The target is the S23 ribosomal protein from Firmicutes bacterium CAG:822, or possibly one domain of it.

Target sequence: MTEKLKVINDFKKTILYLDKIIINFPGNERVLKDKISNSMYEVLECMYMANEVNNYNRILYQKKIISKIKMIDFYLKISLDKKYISYKKYQKVCKHLLDNLKLIYGWIRYEKIS

Starting binder sequence: MKSKKEIIKEKLKKYIKEFEKLLKEYSSDGDSSDDGIKIEAKRAEKLFDKVKSSDPSEEALENFLDDLEVLFFHFYLFYFDIV

Every structure and outcome here is a computed prediction, and none comes from an experiment.

What happens when the starting binder takes F73Q, F78E and F80Y? Predicted affinity is lower, and the start remains the incumbent. The binder's F73 lies against the target's I69, D73, C94, L97, L98 and L101, a largely hydrophobic patch. Glutamine hydrogen-bonds to D73 but keeps only C94 and L97 as packing partners. Binder E78 gains a salt bridge to target K70, and binder Y80 hydrogen-bonds to target Y105 and R109, though the salt bridge from binder E25 to R109 disappears. The new polar contacts probably cannot repay the lost packing.

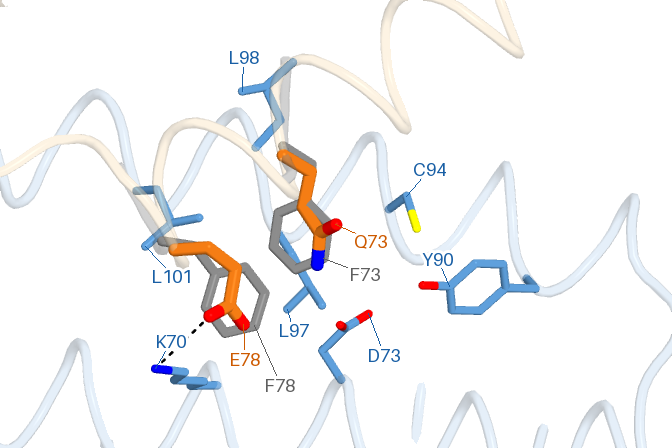
F73Q and F78E near target K70, D73, C94 and L97, with old side chains gray, new ones orange and target residues blue. Only one of the repeated predictions is pictured each time, with dashes for its possible hydrogen bonds; the text follows the consensus of the predictions, so the two can differ.

How do L68M, E69Q and F78D fare? Predicted binding is about the same, so the incumbent stays. Binder position 68 has no steady contact either way, and Q69 keeps the glutamate's contact with target K95 while losing L98. Position 78 lets go of target K70, which pairs with binder D81 instead. The binder's tail also loses contacts, suggesting that these are dispensable or offset by the new salt bridge.

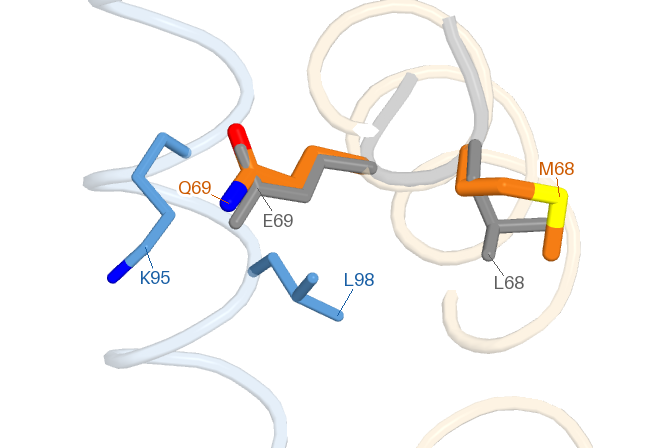
E69Q and L68M, with target K95 and L98.

What about E18Q, F73Y and Y76P? They are predicted to diminish binding sharply and are discarded. No reliable pose emerges, so we can reason only from the old contacts. Glutamine lacks the charge that pairs binder E18 with target K102, and tyrosine brings a hydroxyl to the hydrophobic patch. Proline tends to disrupt helices, and here it replaces a third-helix residue resting on target L98, L101, K102 and Y105. Any of these could contribute.

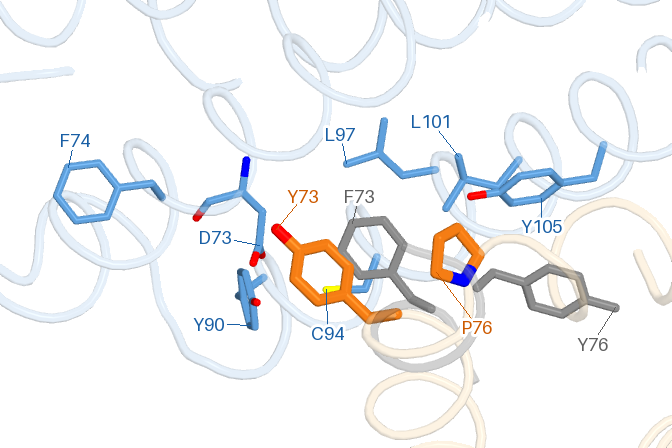
F73Y and Y76P laid onto the earlier design's pose, with target D73, C94, L97, L101 and Y105.

Where does a step with D29F, F72D and F73A lead? To lower predicted affinity, leaving the incumbent in place. Binder position 29 stays out of the interface. Position 72 still touches target L98, but now sets a charge against that leucine, while alanine at 73 reaches only L98 of the former patch. Losing the neighboring aromatic rings is the likely cost.

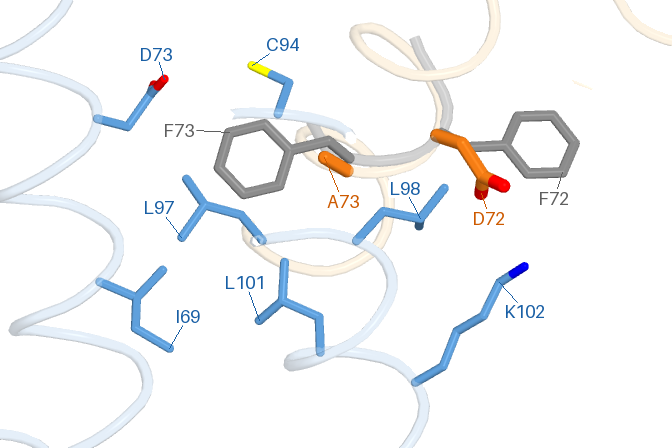
F73A and F72D, with target residues including C94, L97, L98 and L101.

What do D66L, D67E, E69Y and Y76M do together? This step is predicted to boost binding and becomes the incumbent. Binder L66 trades a salt bridge with target K88 for packing against K88 and Q91, and the longer E67 hydrogen-bonds to target Y87 as well as Q91. Binder Y69 lies on target K95, and M76 preserves the tyrosine's contacts. In the first helix, binder Y15 now meets target L98 and D99. Nonpolar side chains may suit the long carbon stems of these lysines, but no substitution can be credited alone.

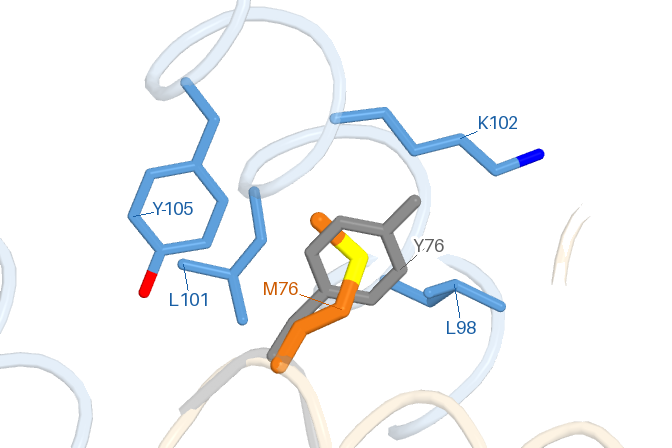
Y76M, with target L98, L101, K102 and Y105.

Does R43Q alter anything? Predicted affinity is essentially unchanged, and the incumbent stands. Neither arginine nor glutamine at this position in the binder's second helix holds a contact with the target, so the charge seems to matter little.

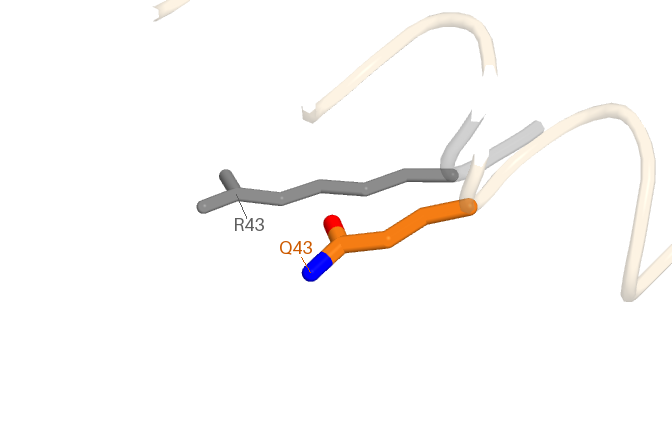
R43Q, with no target residue close enough to draw.

What is the effect of S33P? Modelled binding stays about level, and the substitution is not kept. The residue sits in a binder loop, with no steady target contact before or after. Loops generally accommodate proline more easily than helices do.

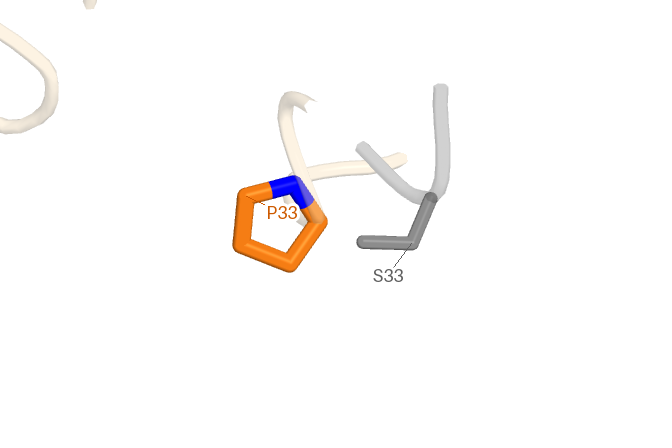
S33P, with the old binder laid onto the new pose and no target residue near enough to show.

How does the incumbent respond to L66I, V70A and L77I? Its predicted affinity falls, and the step is dropped. Binder I66 keeps the leucine's partners, but A70 retains target C94 while losing Y90 and Q91. Binder I77 holds target K70 and L101 but loses I69 and D73, and binder E67 gives up its hydrogen bonds. Thinner packing may be responsible, as may isoleucine's branching near the backbone, which suits a helix less well than leucine.

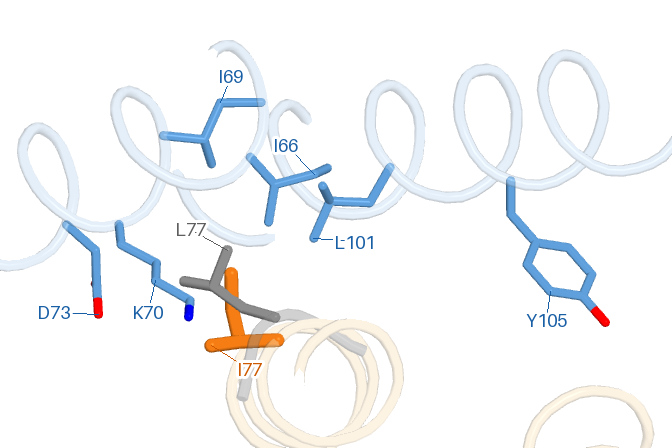
L77I, with target residues including I69, K70, D73 and L101.

What if V70A comes with S27K and Y79F instead? Predicted affinity is higher, and this design takes over as the incumbent. Binder A70 again touches only target C94, and K27 makes no steady contact. F79 packs on target Y105, which the tyrosine did not. Binder L22 and E25 also engage Y105, and binder H74 settles against target Y90. The gathering around Y105 plausibly outweighs the hydrogen bonds lost by binder E67 and M76. Having appeared on both sides of the ledger, V70A looks tolerated, with no benefit established.

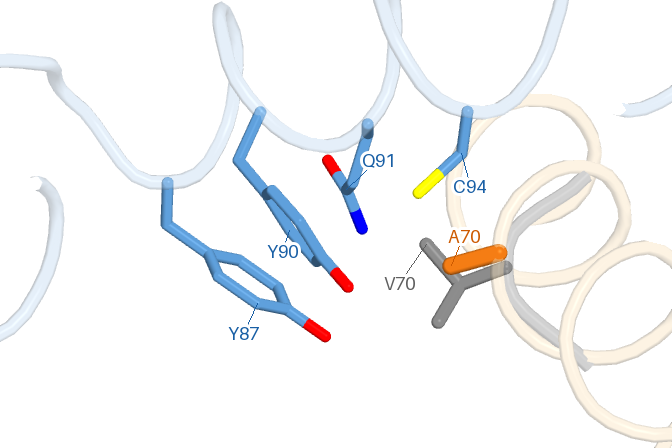
V70A, with target Y87, Y90, Q91 and C94.

What comes of N63L, F72L and L77V? They are predicted to diminish binding, so the incumbent holds. Binder L63 only grazes target Q91, while the smaller L72 and V77 keep their predecessors' partners. Some hydrogen bonds return, but binder Y15 loses target L98 and D99, and binder L22 loses Y105. Perhaps the smaller side chains seat the binder in a way that loosens its first helix.

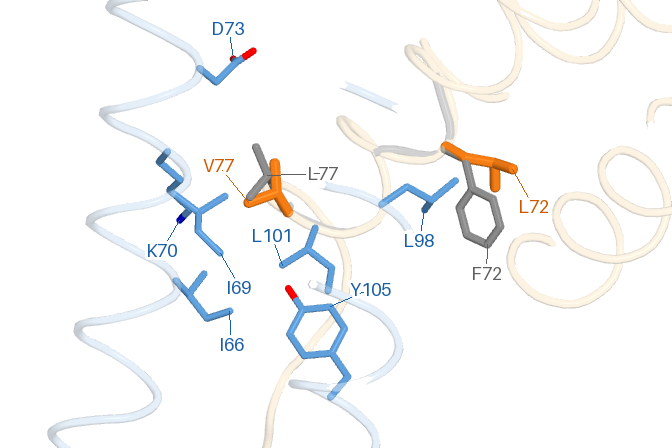
L77V and F72L, with target residues including K70, L98 and L101.

How do L12I, K50S, F72A and F80L play out? Predicted affinity drops steeply, and none is retained. Binder positions 12 and 50 lie outside the interface. A72 still touches target L98, though with only a methyl group. Binder F80 spans target I66, L101, I104, Y105 and I108, whereas leucine misses I104 and I108. Binder M76 also loses target K102. Shrinking both rings probably removes too much hydrophobic surface, although their shares cannot be separated here.

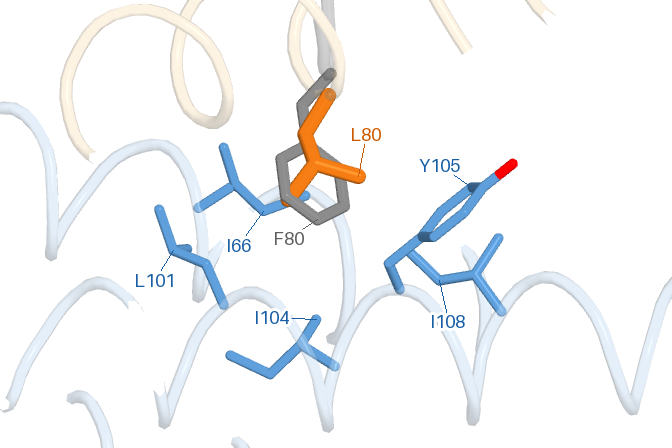
F80L, with target I66, L101, I104, Y105 and I108.

What should we expect from L22I, A70G and F73L? The prediction is for lower affinity, and the incumbent is unchanged. Binder I22 loses the leucine's contact with target Y105. G70 exchanges packing on target C94 for a backbone hydrogen bond to Q91, and glycine tends to destabilize helices. Binder L73 keeps target C94, L97 and L98 but no longer reaches I69, D73 or L101, which suggests that this patch calls for size as well as hydrophobicity.

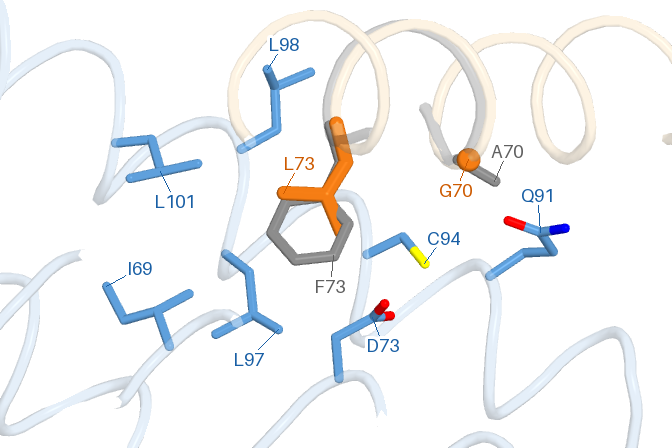
F73L and A70G, with target residues including Q91, C94, L97 and L98.

What follows from I7K, L66S, Y69R and F80L? Predicted binding hardly moves, and the incumbent remains. Binder position 7 has no steady contact, S66 keeps target Q91 but loses K88, and R69 lies along target K95 and L98. Binder L80 again misses target I104 and I108, but its backbone now hydrogen-bonds to target K63. Leucine can therefore serve here in some company, which points toward F72A, or the combination, as the trouble when F80L last appeared.

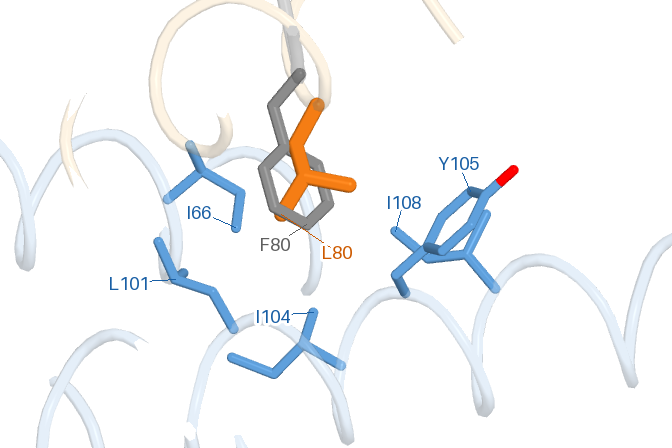
F80L, with target I66, L101, I104, Y105 and I108.

What does F78S do on its own? It is predicted to boost binding, and the variant becomes the incumbent. By now binder F78 has no steady target contact, and serine makes none either, so the contacts do not explain the gain. Replacing an idle hydrophobic ring with a small polar group may help indirectly.

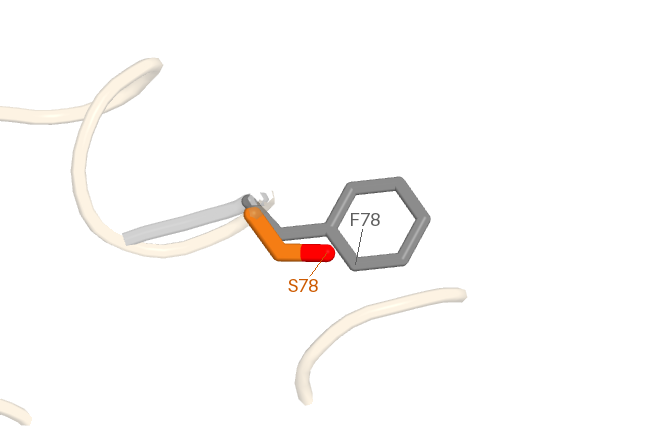
F78S, with no target residue within drawing range.

What is the result of E18K, F72I, F73A and L77F? Predicted affinity is far lower, and the step is set aside. Binder K18 cannot keep the salt bridge to target K102, I72 loses its own contact with K102, and A73 retains only target C94 and L98. The larger F77 takes up target I69, D73 and L97, but the pose shifts and binder Y15 and L22 lose their grip. In this company, a ring one helical turn away does not appear to replace F73.

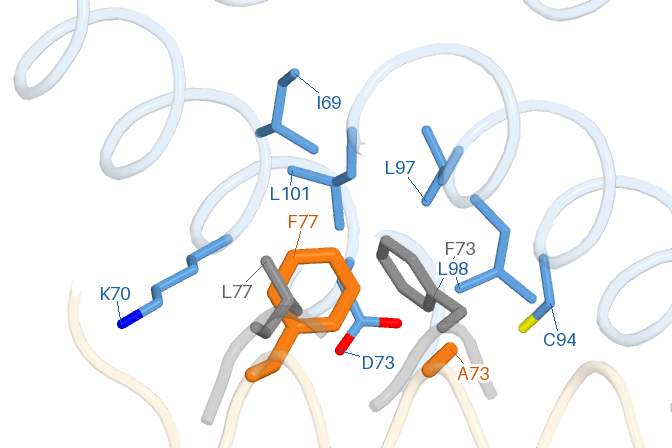
L77F and F73A, with target residues including I69, D73, C94, L97 and L101.

And how do E18D, Y69R and F80A turn out? They are predicted to diminish binding greatly, so the incumbent stays. Binder D18 preserves the salt bridge to target K102, and R69 makes the same contacts it made in a neutral step. Binder A80 hydrogen-bonds through its backbone to target K63 but packs only on I66, abandoning L101, I104, Y105 and I108. That uncovered hydrophobic surface is the likeliest cause, though F80A is not tested alone.

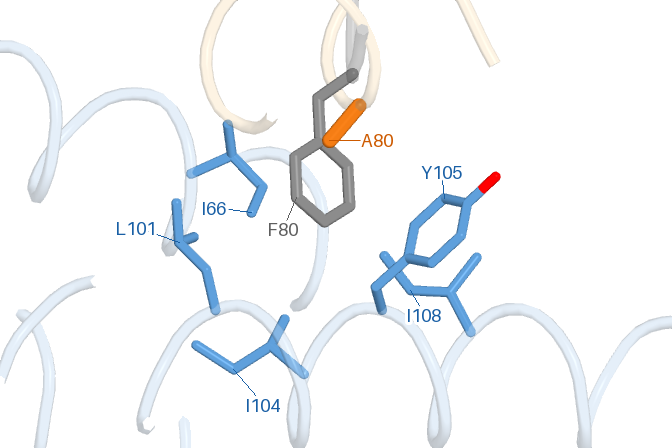
F80A, with target I66, L101, I104, Y105 and I108.

The best design overall is thus the one that acquires F78S, carrying D66L, D67E, E69Y, Y76M, S27K, V70A and Y79F from earlier steps. Its interface is modelled with confidence, and its predicted affinity is far higher than the start's.

Final binder sequence: MKSKKEIIKEKLKKYIKEFEKLLKEYKSDGDSSDDGIKIEAKRAEKLFDKVKSSDPSEEALENFLLELYALFFHFMLSFFDIV

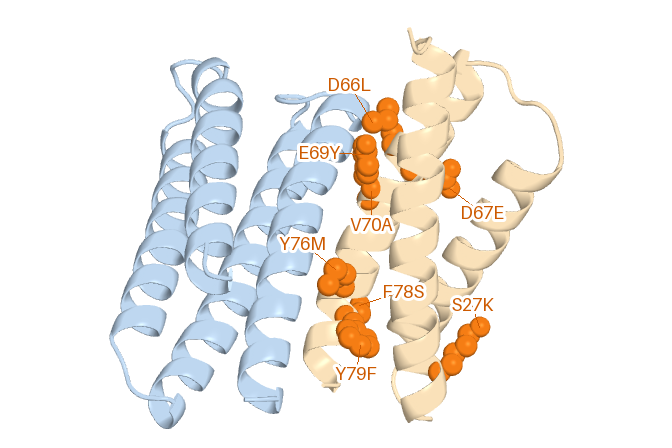
The whole final complex, with the target pale blue, the binder pale orange and side chains that differ from the start as orange spheres.

So what does this target want from a binder? The predictions favor a hydrophobic face on the binder's third helix. F73 covers the target patch around C94, L97, L98 and L101, flanked by F72 on L98 and L77 on K70 and L101. Position 80 favors a bulky nonpolar side chain against target I66, L101 and Y105, with phenylalanine reaching farthest and leucine sometimes sufficing. Binder M76 and F79 add packing on target Y105, and H74 hydrogen-bonds to target D73 and Y90.

Around this core, the favored design uses first-helix Y15 and L22 for further packing, and sets acidic E18, E25 and D81 against the target's K102, R109 and K70, respectively. Binder positions 66 and 69 appear more permissive, alanine is enough at 70, and serine is preferred to phenylalanine at 78. Although the evidence comes from combined substitutions, the predictions argue against replacing F73, shrinking F72 or L77, cutting position 80 to alanine, removing the negative charge at 18, and putting proline or glycine in the binding helix.